# Mutating a minibinder against a HIT domain-containing protein

The target is a HIT domain-containing protein.

Target sequence: MNYDDSNPFAKILRGELPCIKVAESDAALAFMDLMPQADGHLLVVPKEAAVEIFELSDASTVACMRMTQKLAIAVRAALRPDGVFIGQFNGAAAGQTVPHVHFHVIPRWEGQPLRMHAREVADAATLEALAARIRNHWRAPADGANAEDDATGHAP

Starting binder: SRLSFTEEEREALEELFRQIDKYYDRYEALEEANDGSEEIEEEMAEALRMKRKYVLKFYDLYYQLLKEKQQ

Folding the sequences together gives this model.
């Protein structure tokens, strides 16, 4: 593997750059895309250094996909899109730009142009407001709040 | 909000964004005209390489500006 740790996602993971964070787990971090294709477009990245999915460990792959699913659910609840696109690209020919594995969660509305060219720079305050709405649904308690109490007996 | 960009900061980001658009549009035009020649395929690959270069520069600058706004 030829991982270049000077990429912006590596810098975020090391704490050298901030991000507009939406969620975090032991193995994965989610934050708003700065070049969004739609309102609510976010990325899920493994904390493990990998350029493409072929080098990513099974554990990180599972962690990323679990977070991706939960965030897609949160995006649906928060933004009420007509659909949600989930994608991951490997290599330039497939559309990969940042050489660190990242999973896209992109809300979609019918009638919205398929080629959203970001003709304007995304406003950071707008991204933060969208992130806040999504966060409100990321950690929403399941009605089965008993699930985590039952398993370990640590929380009421 | 402290997250607002100054006019100069916004223009710097917009210049990078225009470069990204330029090379992606070039790639699309070449793809539409692609006759399978080695020359067109090489130009397509170069356009993607340049687009990626500017995407990375755009992300680095944007994130650096966010960092500065938090101080």
């Amino acid at each position: 593997m030829n991982y270049d740790d000077s990429n912006p996602f590596a810098k975020i993971l090391r704490g050298e750059l901030p991000c507009i964070k939406v969620a975090e787990s032991d193995a994965a971090l989610a934050f708003m895309d700065l070049m969004p294709q739609a309102d609510g477009h976010l990325l899920v990245v493994p904390k493990e250094a990998a350029v493409e999915i072929f080098e990513l460990s099974d554990a990180s792959t599972v962690a990323c996909m679990r977070m991706t699913q939960k965030l897609a659910i949160a995006v649906r609840a928060a933004l009420r899109p007509d659909g949600v696109f989930i994608g991951q690209f490997n290599g330039a020919a497939a559309g990969q730009t940042v050489p660190h594995v990242h999973f896209h969660v992109i809300p979609r509305w019918e009638g919205q142009p398929l080629r959203m060219h970001a003709r304007e720079v995304a406003d950071a305050a707008t991204l933060e407001a969208l992130a806040a709405r999504i966060r409100n649904h990321w950690r929403a308690p399941a009605d089965g709040a008993n699930a985590e109490d039952d398993a370990t007996g640590h929380a009421p | 909000s402290r997250l607002s960009f100054t006019e100069e900061e916004r223009e710097a980001l917009e210049e990078l964004f225009r470069q990204i658009d330029k090379y992606y549009d070039r790639y699309e035009a070449l793809e539409e005209a692609n006759d399978g020649s080695e020359e067109i395929e090489e130009e397509m690959a170069e356009a993607l390489r340049m687009k990626r270069k500017y995407v990375l520069k755009f992300y680095d600058l944007y994130y650096q500006l966010l960092k500065e706004k938090q101080q």

Every structure here was modelled, and every statement about binding is a prediction from those models rather than a measurement.

## Trial 1: R52->Q/L56->Y

On the binder's second helix, R52 lay against target A92 and T97 and hydrogen-bonded to the Q96 backbone, while L56 touched target P8, V98 and P99. With both mutated, predicted binding was essentially unchanged, so the starting design remained the incumbent.

Q52 only grazed the target, but Y56 hydrogen-bonded to target D4 and rested on S6, N7 and P8. The new contacts may have offset the lost ones.

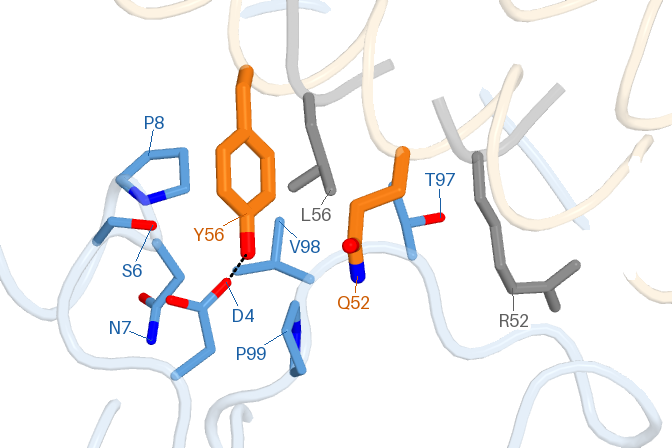
R52->Q/L56->Y near target D4, P8 and T97, with old side chains gray, new ones orange and target residues blue. Throughout, dashed lines are the polar contacts of just the one model drawn; only those that persist from model to model count as bonds in the text.

## Trial 2: V55->T/Y62->H

Binder V55 touched target M35 and T97. Y62, further along the second helix, packed against target L34, V121 and A124 and hydrogen-bonded to the backbone of A122 and A124. Predicted affinity fell sharply, and the pair was dropped.

T55 kept only T97, and H62 only L34. Histidine probably could not reach the backbone groups that tyrosine did, although the more polar threonine may share the blame.

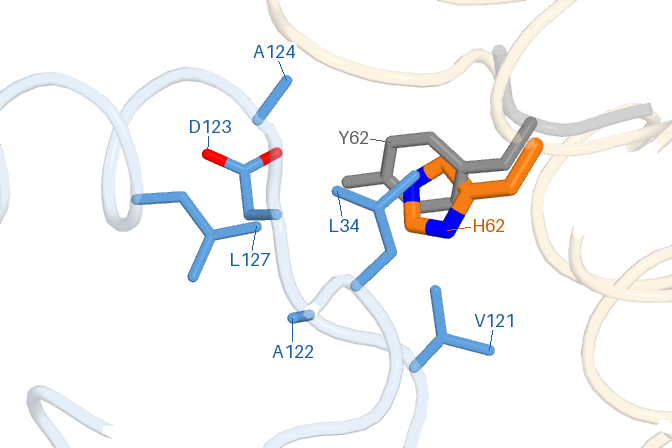
Y62->H beside target L34, V121, A122 and A124.

## Trial 3: E28->N

E28, on the binder's first helix, only brushed target R115. The mutation was computed to be neutral and was not kept.

N28 made no lasting target contact, suggesting that the nearby opposite charges had contributed little.

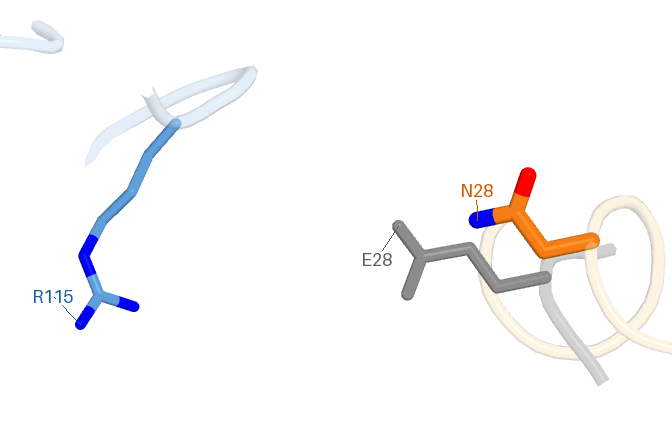
E28->N with target R115.

## Trial 4: F17->W

In the binder's first helix, F17 rested on target M35 and A118. The tryptophan variant was a poorer predicted binder, so phenylalanine stayed.

W17 retained those partners, added E120 and V121, and hydrogen-bonded to the A118 backbone. Elsewhere, however, binder Y59 lost its hydrogen bond to target D33, and L56 left target V98. Accommodating the larger ring may have disturbed the second helix.

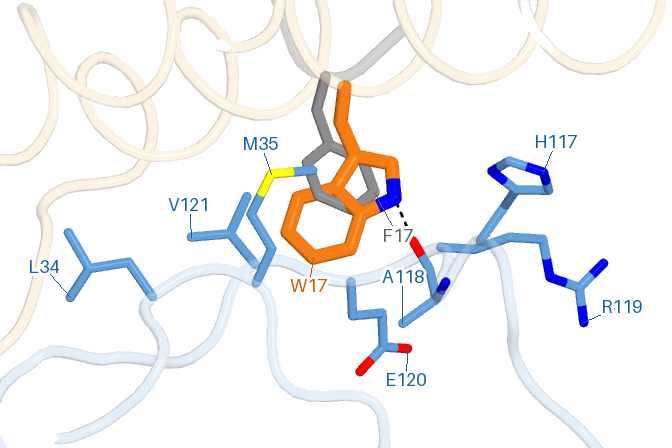
F17->W among target M35, A118, E120 and V121.

## Trial 5: E28->S/Y63->D

Binder E28 had its marginal contact with target R115, whereas Y63 covered a patch formed by target P8, I12, L17, C19 and L34. The pair was predicted to destabilize the complex severely and was discarded.

The binder shifted on the target. S28 had no steady partner, and D63 formed a salt bridge with target K11 but kept only L17 from the old patch. Since position 28 had already tolerated a change, the likelier cause was replacing an aromatic ring with a small charged group on a hydrophobic surface.

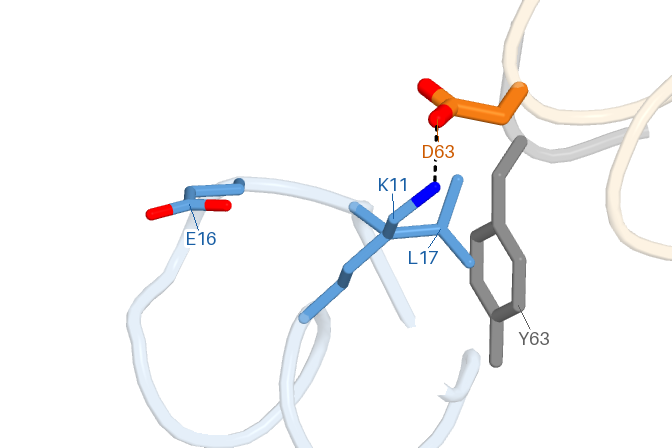
Y63->D near target K11, E16 and L17, with the old binder laid onto the new pose.

## Trial 6: Q64->L

Q64, on the binder's second helix, made only glancing contact with target L17. Predicted affinity held level, and the incumbent stood.

L64 touched L17 just as lightly. Extra hydrophobicity presumably offers little where the side chain can hardly reach the target.

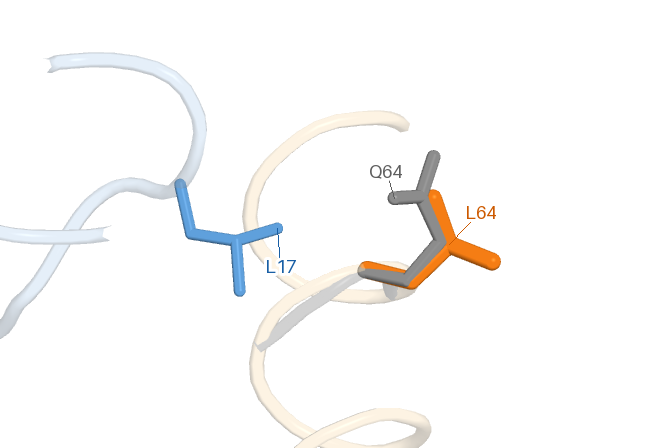
Q64->L next to target L17.

## Trial 7: D25->T/L56->E

Binder D25, in the first helix, had no regular target partner, while L56 sat against target P8, V98 and P99. The combination was computed to be unfavorable and was set aside.

T25 stayed out of the interface, and E56 merely skimmed P8. Binder R52 also lost target A92 and T97. A carboxylate probably suited this nonpolar spot less well than leucine or the earlier tyrosine, though it was not tested alone.

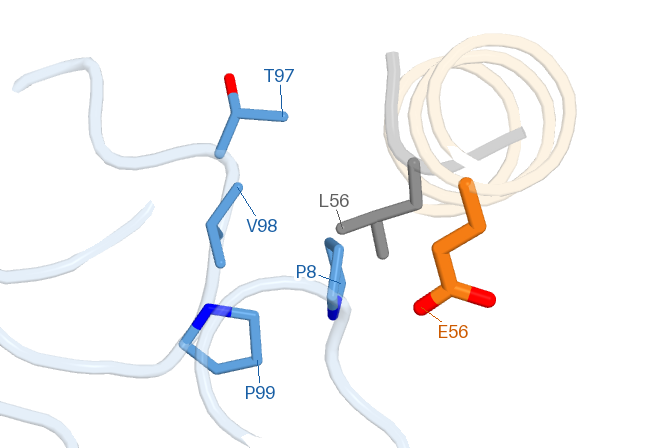
L56->E facing target P8, T97, V98 and P99.

## Trial 8: F5->L

F5, in the binder's N-terminal loop, leaned on target A124. With leucine there, predicted binding was stronger, and this design became the incumbent.

L5 only just reached target V121, while binder L66 gained contact with target L34 and R52 lost target A92. These contacts do not readily explain the gain, though a smaller side chain might let the loop settle more comfortably.

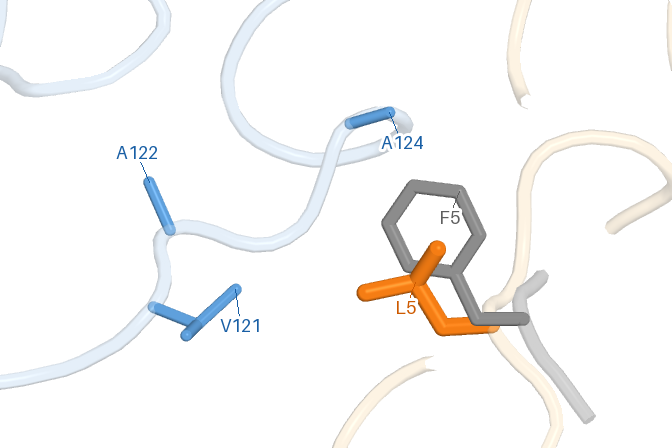
F5->L near target V121, A122 and A124.

## Trial 9: Y62->K

Binder Y62 still packed on target L34, V121 and A124, with hydrogen bonds to the A122 and A124 backbone. Predicted affinity fell relative to the new incumbent, and tyrosine was retained.

K62 reached L34 and V121 and hydrogen-bonded to the backbone of L34 and A122, but it lost A124. Binder Y59 and L66 also parted from target L34. Lysine seemed to supply length and a hydrogen-bond donor without replacing the broad, rigid ring.

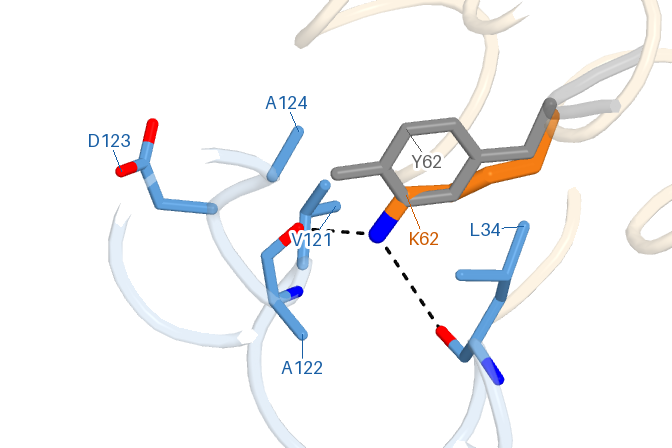
Y62->K between target L34, V121, A122 and A124.

## Trial 10: F17->V

In the incumbent, binder F17 touched target M35 and the loop from A118 to V121. Valine made an about equally good predicted binder and was not adopted.

V17 touched only R119, while binder D21 picked up target R119 and F58 picked up V121. Neighbors may have compensated, so this position apparently tolerated shrinking better than growing.

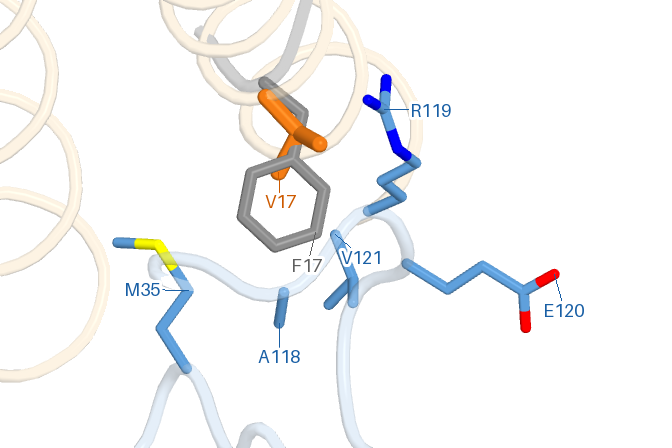
F17->V beside target M35 and the A118 to V121 loop.

## Trial 11: L66->R/Q70->I

Near the end of the binder's second helix, L66 contacted target I20 and L34, and Q70 lay on target P18. Predicted binding was much weaker, and neither mutation was carried forward.

R66 touched P18 instead, and I70 lost steady contact. The binder's Y59 hydrogen bond to target D33, D60 salt bridge to K11 and Y62 hydrogen bond to A122 all disappeared. Putting a charge at a hydrophobic contact plausibly unsettled the helix, but the two effects could not be separated.

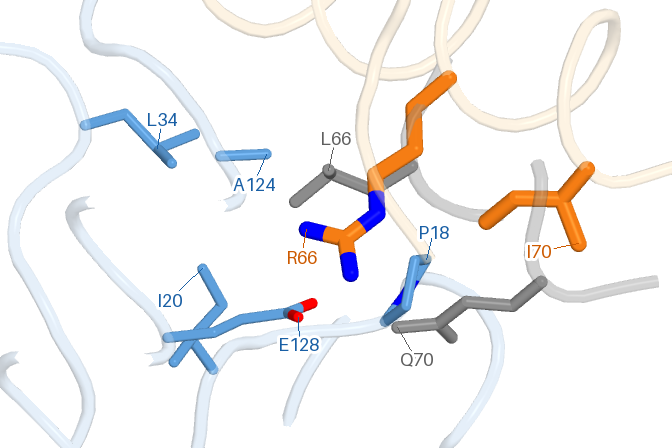
L66->R/Q70->I with target P18, I20 and L34.

## Trial 12: Y62->N/Y63->V

These adjacent binder tyrosines shared target L34, with Y62 extending toward V121 through A124 and Y63 toward P8, I12, L17 and C19. The double mutation was computed to be strongly unfavorable and was rejected.

The model could not place this binder reliably, so no new contacts could be assigned. Removing both rings probably took away too much of the interface core.

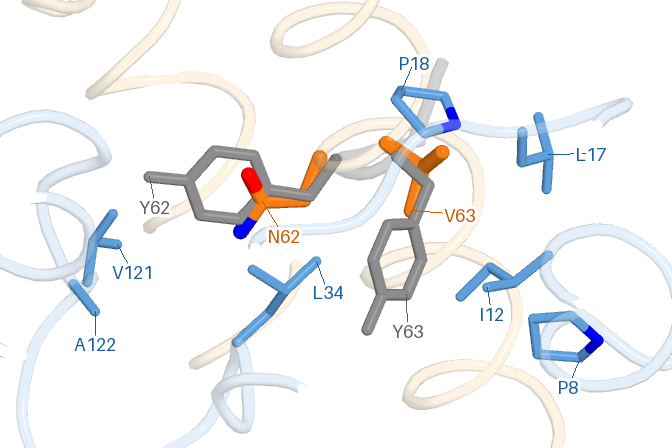
Y62->N/Y63->V with target P8, I12, L17, L34 and V121.

## Trial 13: E39->D

E39, in the binder's second helix, had no stable contact with the target. Predicted affinity hardly moved, leaving the incumbent in place.

D39 made no contact either, as one might expect of a conservative swap away from the interface.

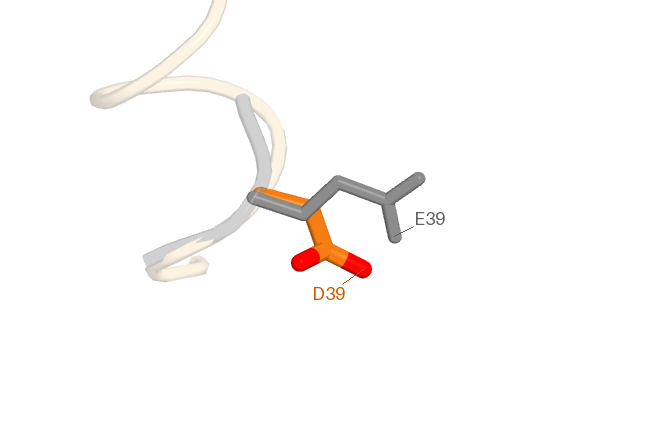
E39->D, with no target residue close enough to draw.

## Trial 14: L65->I/Q70->M

Binder L65 made no consistent target contact, and Q70 rested on target P18. Together the mutations were predicted to stabilize the complex, and they joined F5->L in the incumbent.

I65 remained off the interface, and M70 stayed on P18. Elsewhere, binder L5 gained a backbone hydrogen bond to target D123, and E14 and F58 gained contact with target V121. Flexible, nonpolar methionine may suit the proline ring, whereas the shorter, branched isoleucine tried earlier had not held it. Still, neither mutation was isolated, so the credit belongs to the pair.

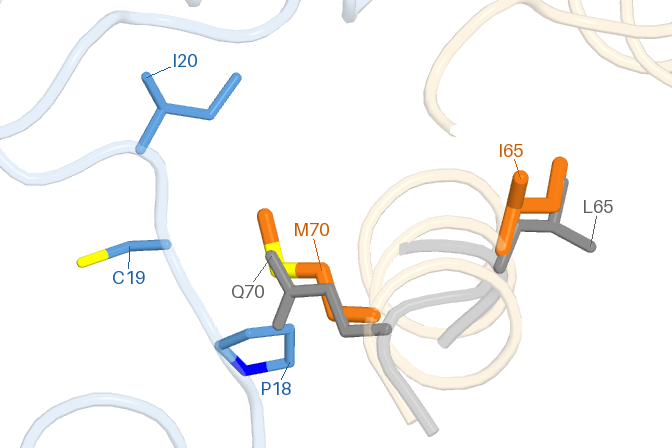
L65->I/Q70->M near target P18, C19 and I20.

## Trial 15: E14->N/L48->F

E14, on the binder's first helix, touched target V121, and L48, on the second, touched target A92. Predicted binding was about the same as the incumbent's, so the pair was left out.

N14 added a hydrogen bond to the V121 backbone, and F48 reached target G95 as well as A92. These additions may have been too exposed to solvent to matter.

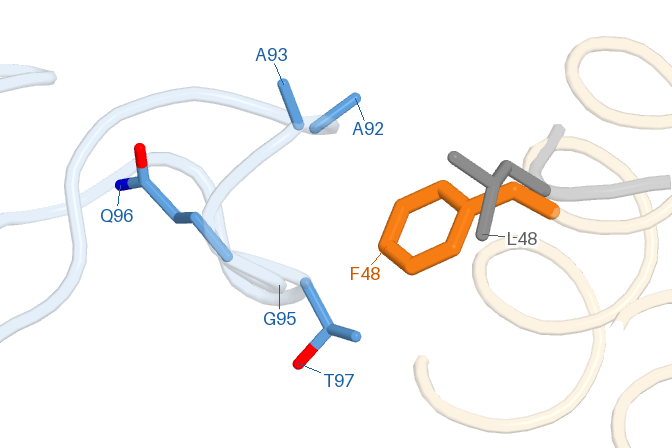
L48->F beside target A92 and G95.

## Trial 16: I20->E/Y62->H

Binder I20, in the first helix, nestled against target M35 and M116. Y62 contacted target L34 and A124 and bonded to the A122 and A124 backbone. This variant was a far poorer predicted binder and went no further.

E20 traded the methionines for a hydrogen bond to target H117. H62 again kept only L34, and binder L5 lost its bond to target D123. The repeat pointed toward histidine as a liability, though losing the nonpolar packing at position 20 could also have hurt.

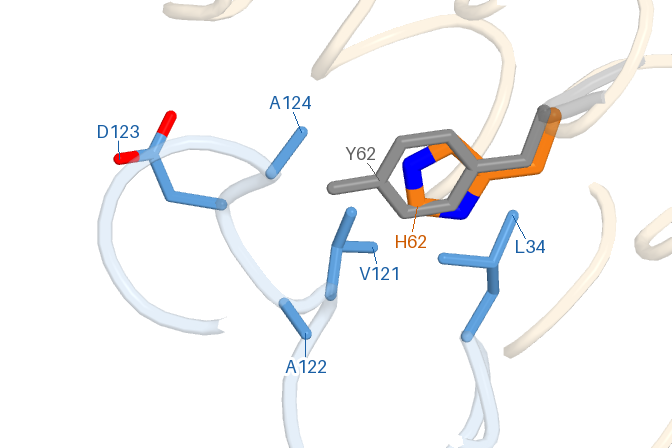
Y62->H with target L34 and the V121 to A124 stretch.

## Trial 17: V55->Q/Y62->A

Binder V55 sat on target M35 and T97, while Y62 linked target L34 with A122 and A124. Predicted affinity dropped steeply, and the incumbent was kept.

Q55 held only T97, and A62 scarcely reached L34 and V121. Binder L5 and R10 lost their hydrogen bonds to target D123 and V121. Alanine likely left a gap that loosened the grip on this stretch, with glutamine possibly adding to the cost.

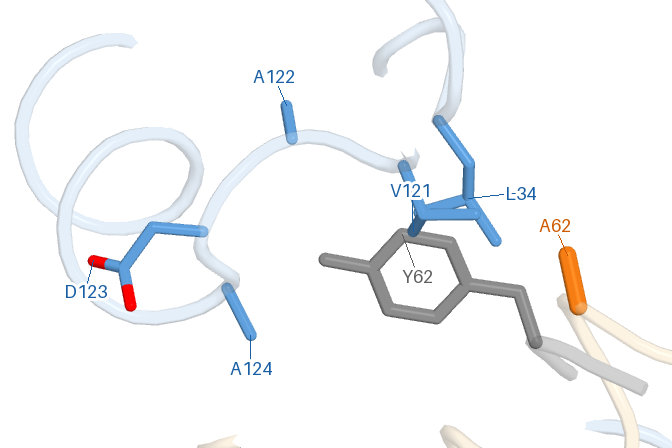
Y62->A opposite target L34, V121, A122 and A124.

## Trial 18: Y59->W

Binder Y59, in the second helix, packed among target P8, L34, M35 and V98 and hydrogen-bonded to D33. The mutation was predicted to destabilize the complex and was not retained.

W59 touched only target F9, and binder L56, Y63 and K67 lost contacts with target V98, C19 and E16, respectively. Tryptophan lacks the hydroxyl and was probably too bulky to sit where tyrosine had.

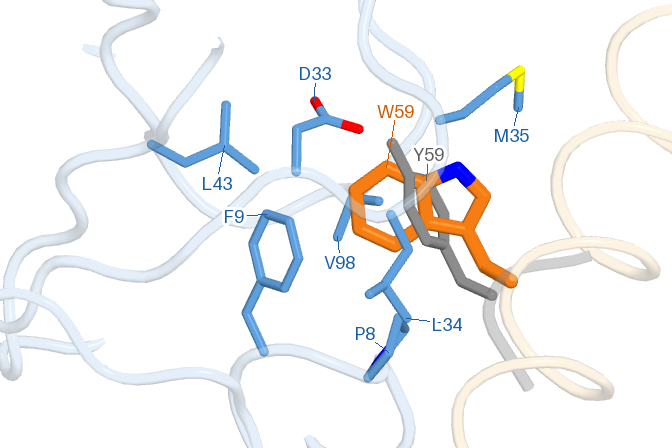
Y59->W among target P8, F9, D33, L34, M35 and V98.

## The final design and what this target wants

The best design came from trial 14 and carried F5->L/L65->I/Q70->M. It was a far better predicted binder than the start, with a confidently modelled interface.

Final binder: SRLSLTEEEREALEELFRQIDKYYDRYEALEEANDGSEEIEEEMAEALRMKRKYVLKFYDLYYQILKEKMQ

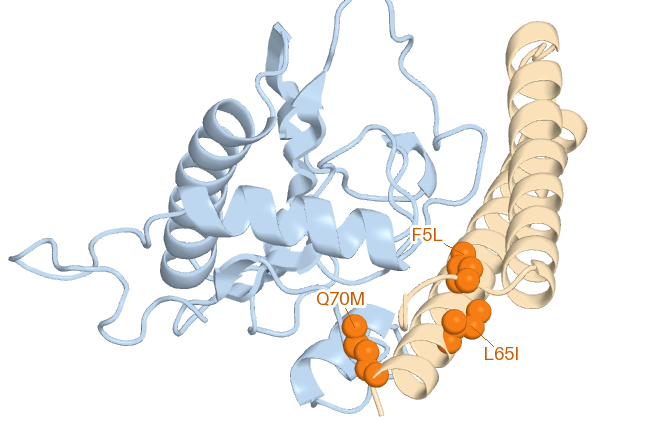
The final complex, with the target pale blue, the binder pale orange and side chains that differ from the start as orange spheres.

The predictions favor tyrosines at binder positions 59, 62 and 63, gathered around target L34. Y59 combines packing with a hydrogen bond to target D33, Y62 reaches the backbone of target A122 and A124, and Y63 covers the hydrophobic patch around target I12 and L17. Every variant that replaced one of them had weaker predicted binding, although only Y59->W and Y62->K were tested alone.

Around that core, the models favor nonpolar binder side chains: I20 and V55 on target M35, L56 on P8 and V98, and L66 on target I20 and L34. This evidence came from paired mutations, and tyrosine at 56 was tolerated alongside R52->Q. At the edges, they favor leucine over phenylalanine at binder position 5, and M70 on target P18 together with I65.

The predictions argue against tryptophan at binder positions 17 and 59, smaller residues at 62 and 63, and charges on the hydrophobic contacts, even where a new salt bridge or hydrogen bond forms. The changes tried at peripheral binder positions 28, 39 and 64 did little on their own, and added contacts alone were a poor guide to predicted affinity.